# Fitting a helical minibinder to a Rhodococcus AsnC family protein

How can a binder cover exposed hydrophobic side chains while accommodating the charges around them? This site on an AsnC family protein from Rhodococcus poses that problem, with tryptophan and isoleucine on an acid-rich helical face beside proline-bearing loops.

Target sequence: MSWVVENGDHEGYATTLVSGGRRVVGYRGVEMELDDGTWVPEGEAKGWQTWCSCGWRAPLPFERVTDPGLARRPDQAYDASGGPAPEWVEQICHAEWLDHVRPHEAITWVKRAALELNAAAARLDRAVAAARQSGTSWAEIAREVGISRQSAHERWRHL

Starting binder, 75 residues: PDLSEALVLSMMDEDDQSNFLSAVDAYKEAVRAAAGSSSSDDEVAALEELGVFLILERFAVILEARRERRRRRRR

Co-folded model of the target and the binder:
Amino acid sequence: MSWVVENGDHEGYATTLVSGGRRVVGYRGVEMELDDGTWVPEGEAKGWQTWCSCGWRAPLPFERVTDPGLARRPDQAYDASGGPAPEWVEQICHAEWLDHVRPHEAITWVKRAALELNAAAARLDRAVAAARQSGTSWAEIAREVGISRQSAHERWRHL
Amino acid sequence: PDLSEALVLSMMDEDDQSNFLSAVDAYKEAVRAAAGSSSSDDEVAALEELGVFLILERFAVILEARRERRRRRRR
């Protein structure tokens, strides 16, 4: 299962870890597909870690333990079968991923607003240039923009 | 540090609390499914209690990382 933010910059998931740091990309029955096309048994799962498509990885992976009495630390998770993360592990990974994207999401909205502002400013600059070429006075331009005549002249004096 | 359950819960916003409770519910379901007919009520209760504590400590890690990130931005 994966999670996405509205703008598509981040996709998160609870990645199954195997020996050698190889990426699990799929599940079929009791087997897991690695990113090199190899299939391994689900029991080879060593644990799980929250990954994001942006390259971020949660700092504290889950270690899979196969005896419930051995799960004694917050980074350990009992799971007899292997394969994808147990639902409770996935819920925690989702919370970790949400905490990762929360600052990026806020900055993204700032970036979007800044781009829209810059685009509108560019359109206004072009409109003012066209109006000046057709003989429109600075007073008329200023009235339409909602600023003083002196502010309009100062803003567009390089046209 | 000496983080109590009450302290960790006080650091959670409403979304944190919802995620925590969902993880606890999913964990308890997993314990009961794995327990089968041969596990005693005491063994199941002990696993549930340990698991709730471990999930709470895991959330404390998340919350402390958030707190550290906020400190760095103010600098």

All structures and binding effects here are model predictions, not experimental findings. Each variant makes swaps in the working design, the best binder so far.

## The helical face and its flanking loops

Problem: On binder helix 3, Glu57 rests against target Pro74 and Phe59 against target Ala95. What do p.Glu57Arg and p.Phe59Val do together?

Solution: Predicted binding is much weaker, with no reliable placement of the binder. Valine may be too short, or arginine unwelcome near the target loop's arginines.

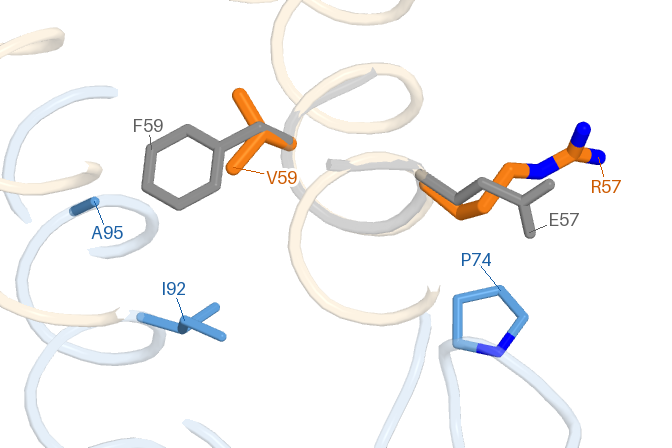
Swaps p.Glu57Arg and p.Phe59Val overlaid on the earlier pose, with old side chains gray, new ones orange, and target Pro74, Ile92 and Ala95 blue. Each close-up shows one of several predicted models, with close polar atoms joined by dashes; the text counts only contacts that most of the models share.

Problem: Binder Arg66 forms a salt bridge with target Asp99, close to the target's like-charged Arg102. How does p.Arg66Lys fare?

Solution: It weakens predicted binding and leaves the pose uncertain. The charge is unchanged, so arginine's reach or branched tip probably matters.

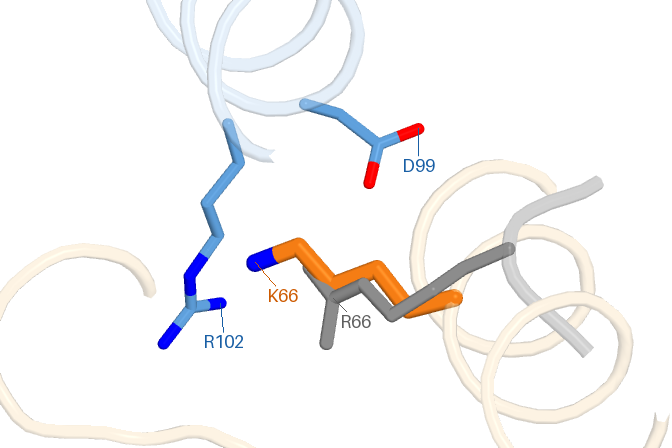
Swap p.Arg66Lys beside target Asp99 and Arg102.

Problem: Binder Leu54 lies against target Arg72, Arg73 and Pro74, while binder Arg69 bonds to the side chain and backbone of target Asp99. What follows from p.Leu54Glu with p.Arg69Glu?

Solution: Much weaker binding is predicted, without a settled pose. Lost hydrophobic contact and repulsion from Asp99 are both plausible causes.

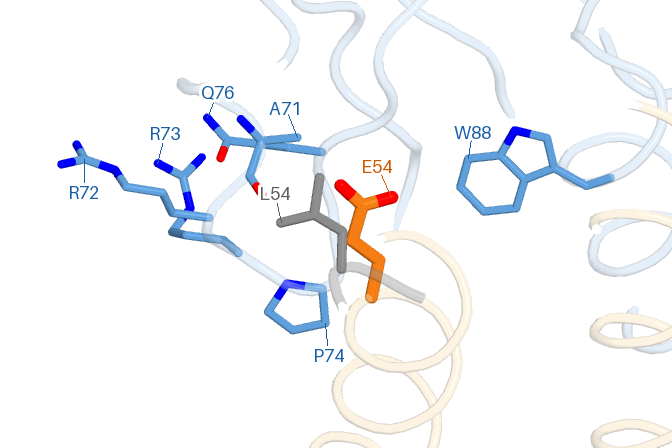
Swap p.Leu54Glu near target Arg72, Arg73 and Pro74.

Problem: On binder helix 2, Ala23 grazes target Trp88, Gln91 and Ile92, and Tyr27 leans on that tryptophan. What about p.Ala23Val with p.Tyr27Ile?

Solution: The pair greatly weakens predicted binding, and no dependable complex emerges. Valine may crowd the interface, or isoleucine may replace the aromatic ring poorly.

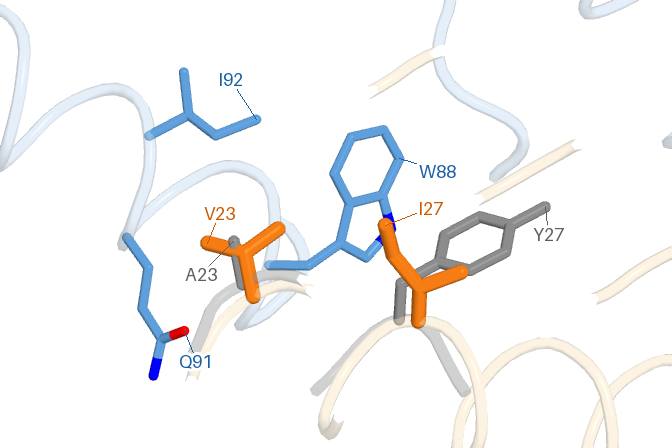
Swaps p.Ala23Val and p.Tyr27Ile with target Trp88, Gln91 and Ile92.

Problem: Binder Arg58 nestles among target Leu60, Phe62, Pro74 and Ile92, bonding to the Leu60 backbone and pairing with target Glu96. Binder Leu54 covers the Pro74 loop. How do p.Leu54Tyr and p.Arg58Tyr fare?

Solution: Predicted binding is far weaker, and the pose is unresolved. Tyrosine cannot form the salt bridge, and either ring might be too bulky.

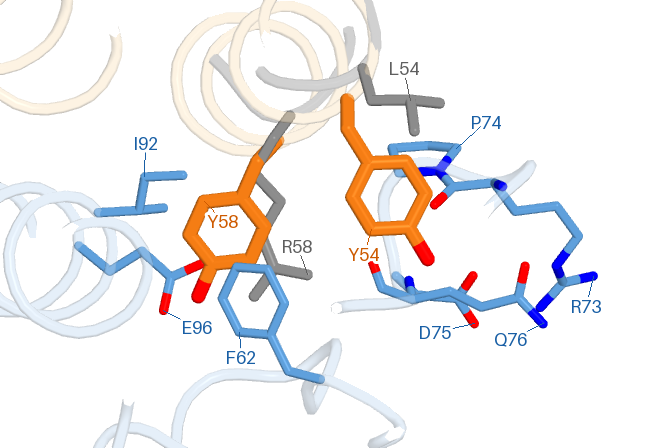
Swaps p.Leu54Tyr and p.Arg58Tyr overlaid on the earlier pose near target Phe62, Pro74 and Glu96.

Problem: Binder Arg66 and Arg69 both pair with target Asp99. What happens with p.Arg66Val and p.Arg69Ala?

Solution: The model gives much weaker binding and no trustworthy arrangement. Removing both positive partners of Asp99 is the likely cost.

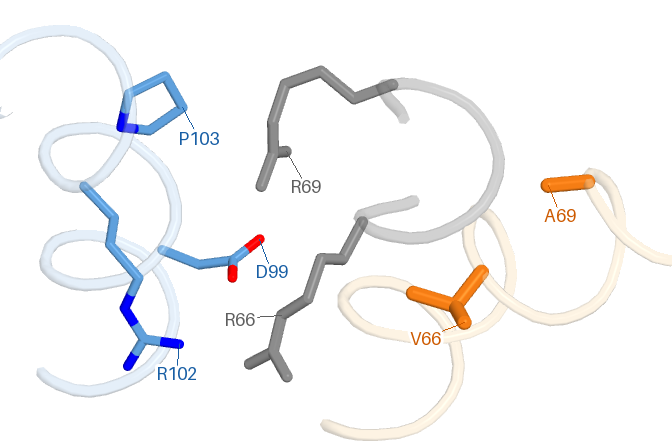
Swaps p.Arg66Val and p.Arg69Ala overlaid on the earlier pose near target Asp99 and Arg102.

Problem: Binder Ile55 sits against target Trp88 and Ile92. What does p.Ile55Tyr do?

Solution: It makes predicted binding much weaker, with no clear docking. A large ring tipped with a hydroxyl probably fits this hydrophobic patch poorly.

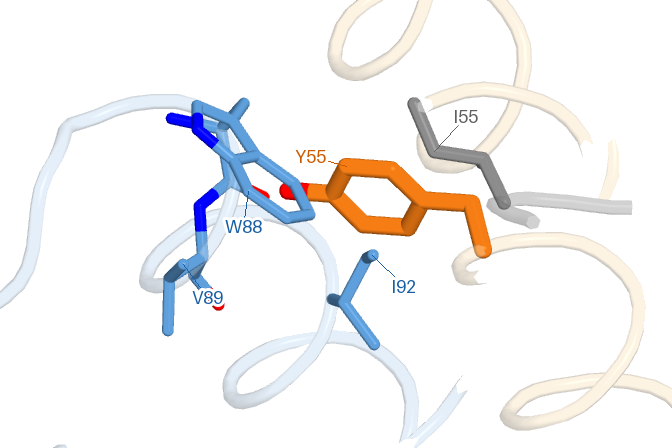
Swap p.Ile55Tyr overlaid on the earlier pose near target Trp88, Val89 and Ile92.

Problem: What if p.Ile55Met changes that same contact, while p.Glu57Ala shortens the side chain touching target Pro74?

Solution: Binding is predicted to be weaker, and the contacts are uncertain. Flexible methionine may fit less snugly, though the alanine could equally be responsible.

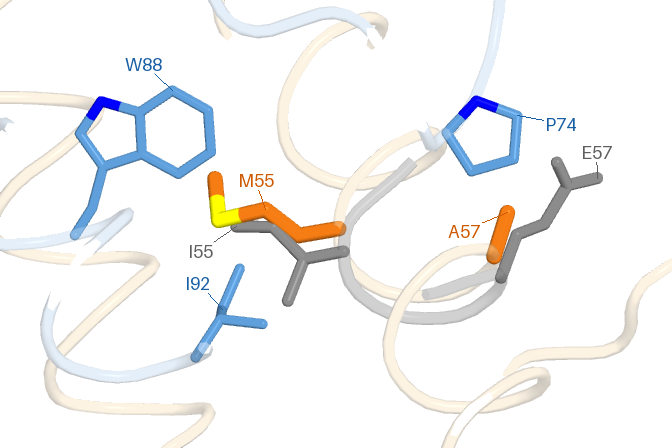
Swaps p.Ile55Met and p.Glu57Ala with target Pro74, Trp88 and Ile92.

Problem: Binder Ala23 only brushes target Trp88, Gln91 and Ile92. How does p.Ala23Phe fare?

Solution: Predicted binding weakens, and the binder finds no convincing position. Together with the earlier valine variant, this suggests there is little room here.

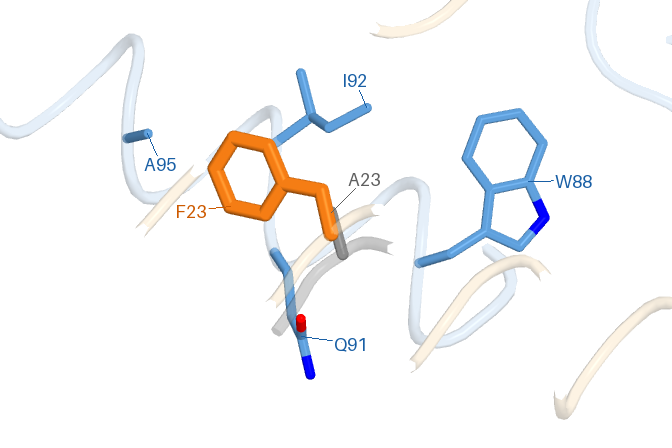
Swap p.Ala23Phe among target Trp88, Gln91, Ile92 and Ala95.

## Along binder helix 2

Problem: Binder Glu29 lies near target Glu87, another negative side chain. What comes of p.Glu29Arg?

Solution: Predicted binding is stronger, and the swap enters the working design. Arg29 forms a salt bridge with Glu87. Turning repulsion into attraction apparently outweighs a lost contact between binder Leu47 and target Pro68.

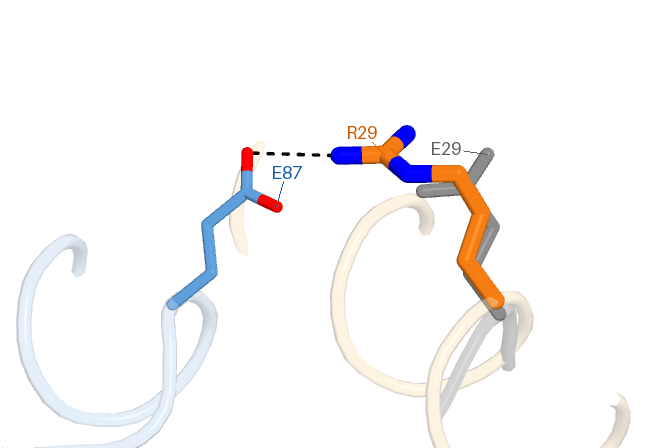
Swap p.Glu29Arg beside target Glu87.

Problem: Binder Asn19 touches target Ala95, while Leu50 on binder helix 3 skims target Ala71 and Arg72. What do p.Asn19Leu and p.Leu50Val bring?

Solution: They strengthen predicted binding, and both are kept. Leu19 contacts target Gln91, His94 and Ala95, while Val50 only grazes Ala71. Binder Asp15 gains contact with target Leu98, and binder Ala23 shifts from target Ile92 to Trp88 and Gln91. Better seating of helix 2 may explain the gain, but neither swap is tested alone.

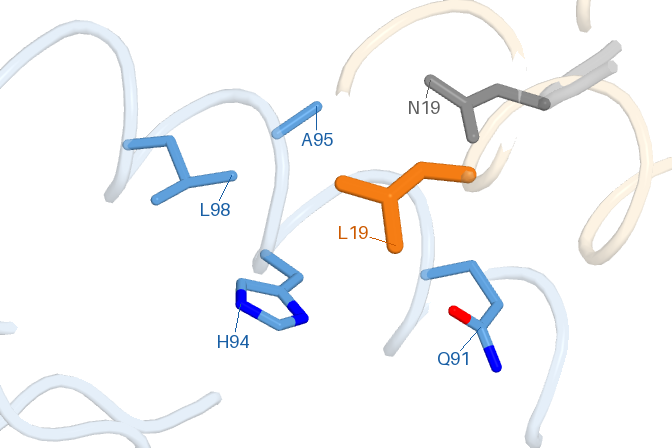
Swap p.Asn19Leu with target Gln91, His94, Ala95 and Leu98.

Problem: Binder Asp15 now meets target Leu98, and binder Leu19 spans target Gln91, His94 and Ala95. What about p.Asp15Thr with p.Leu19Ser?

Solution: Predicted binding is about the same, so the working design stays. Thr15 brushes target Leu98 and Arg102, Ser19 brushes target Ala95 and Leu98, and binder Ala23 shifts back. The contacts do not explain this tolerance, which cautions against crediting leucine alone for the previous gain.

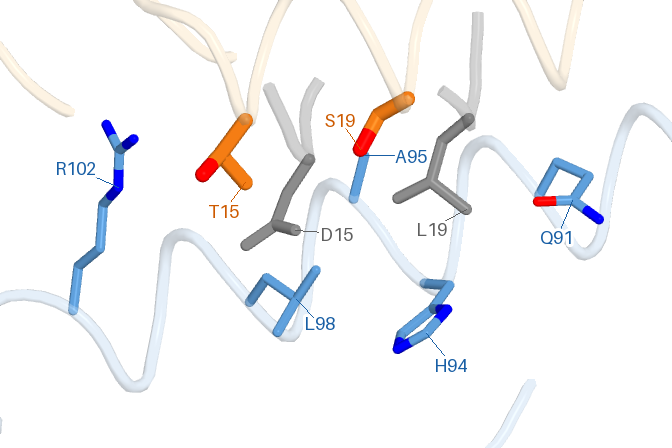
Swaps p.Asp15Thr and p.Leu19Ser near target Ala95, Leu98 and Arg102.

## Around target Ile92

Problem: Binder Arg58 lies among target Leu60, Phe62, Pro74 and Ile92, pairs with target Glu96, and now bonds to the backbones of Leu60 and Pro74. How does p.Arg58Lys fare?

Solution: Far weaker binding is predicted. Lysine keeps the salt bridge, the Leu60 hydrogen bond and contact with Phe62 and Ile92. It loses the Pro74 bond and the packing against Leu60 and Pro74, while binder Asp15 leaves target Leu98. Arginine's flat guanidinium group probably bridges the two loops as a single amine cannot.

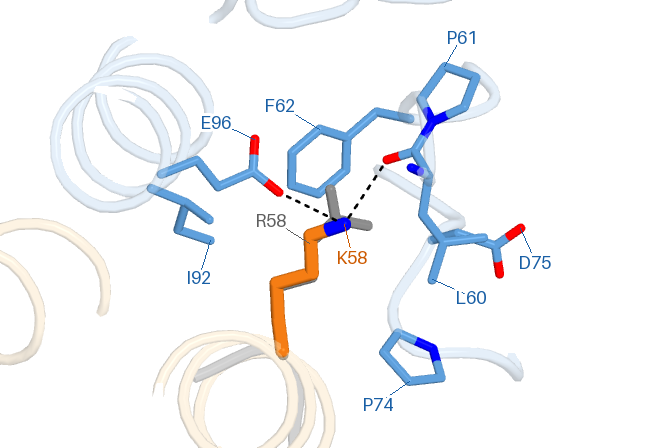
Swap p.Arg58Lys among target Leu60, Phe62, Pro74, Ile92 and Glu96.

Problem: What does p.Ile55His do where the binder's isoleucine meets target Trp88 and Ile92?

Solution: Predicted binding becomes much weaker, with no reliable pose. Taken with tyrosine and methionine, histidine suggests a preference for a compact, branched hydrocarbon.

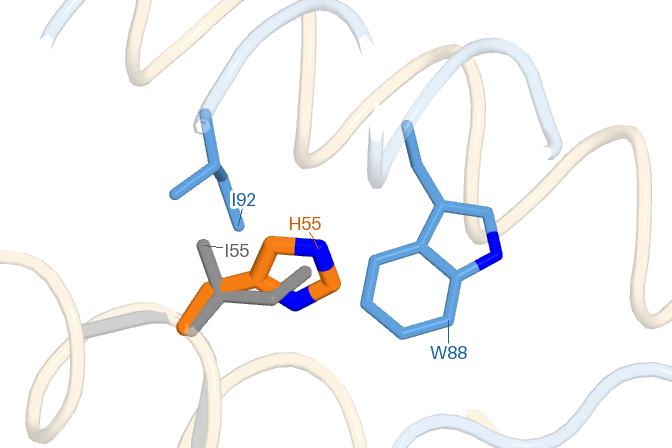
Swap p.Ile55His beside target Trp88 and Ile92.

## The rim and the adjoining helix

Problem: Binder Ala30 on helix 2 and Ala65 on helix 3 make no lasting target contact. What follows from p.Ala30Gln and p.Ala65Arg?

Solution: Predicted binding is much stronger, and both join the working design. Gln30 lies against target Tyr78, hydrogen bonding to its backbone and to target Trp88, while Arg65 reaches target Pro59. Binder Leu54 trades target Ala71 for Pro74, and binder Leu19 loses target Gln91. The longer side chains probably help by extending the interface, though their shares cannot be separated.

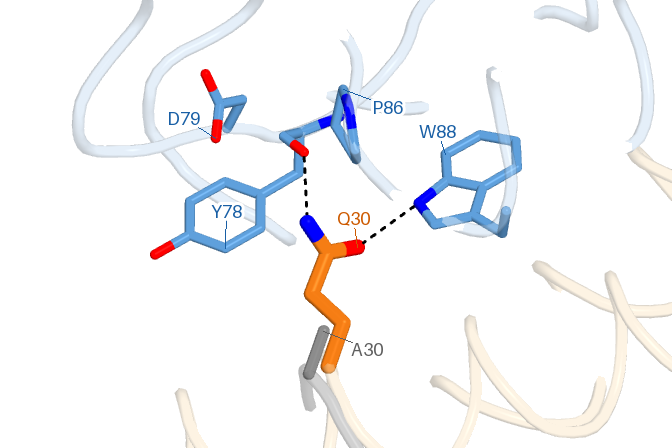
Swap p.Ala30Gln with target Tyr78, Asp79, Pro86 and Trp88.

Problem: Binder Arg29 pairs with target Glu87, and binder Phe59 covers target Ala95. What do p.Arg29Ile and p.Phe59Leu do?

Solution: They weaken predicted binding and are not kept. Ile29 has no consistent partner, and Leu59 only grazes target Ile92. Binder residues 19, 22 and 23 gain contacts with target Gln91, but Leu19 leaves target His94 and Ala95, and binder Asp13 loses its salt bridge to target Arg102. The lost charge pairs and packing probably outweigh the gains.

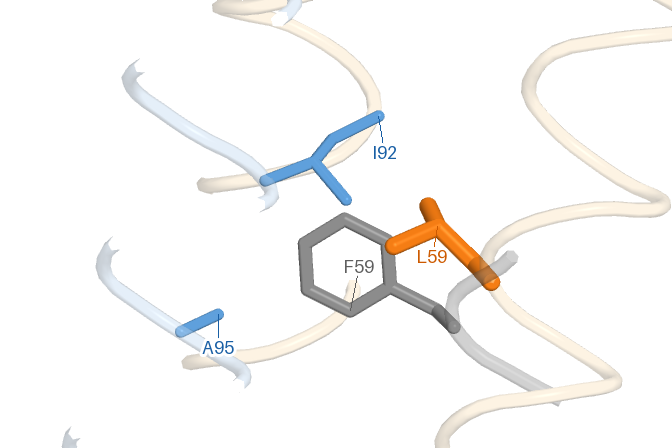
Swap p.Phe59Leu near target Ile92 and Ala95.

## The whole interface

The best design carries p.Asn19Leu, p.Glu29Arg, p.Ala30Gln, p.Leu50Val and p.Ala65Arg. Its predicted binding is much stronger than the starting binder's, and its interface is modelled with confidence.

Final sequence: PDLSEALVLSMMDEDDQSLFLSAVDAYKRQVRAAAGSSSSDDEVAALEEVGVFLILERFAVILERRRERRRRRRR

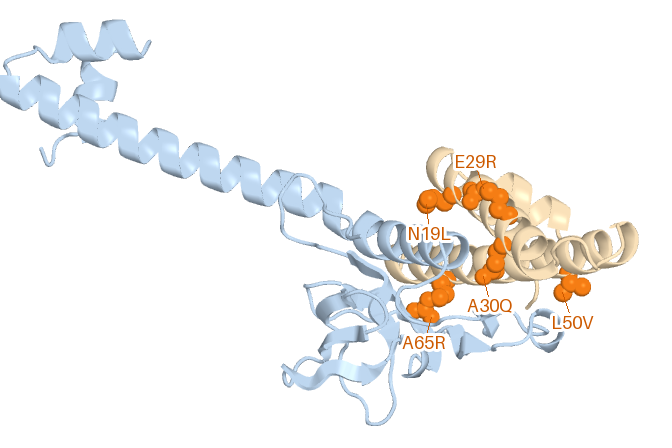
The final complex, with the target pale blue, the binder pale orange and changed side chains as orange spheres.

The predictions favor a closely fitted core, with binder Ile55 against target Trp88 and Ile92, a small residue at binder position 23, and binder Arg58 linking target Glu96 to the loop backbones. Around it they favor arginine facing the target's acids, at binder position 29 for Glu87 and at 66 and probably 69 for Asp99.

Paired swaps give less direct support for keeping binder Tyr27, Leu54 and Phe59 as packing surfaces, and for reaching the rim with Gln30 and Arg65. Binder position 19 appears more forgiving. The predictions argue against rings at binder positions 23 and 55, lysine at 58 or 66, and negative charge opposite the target's acidic side chains.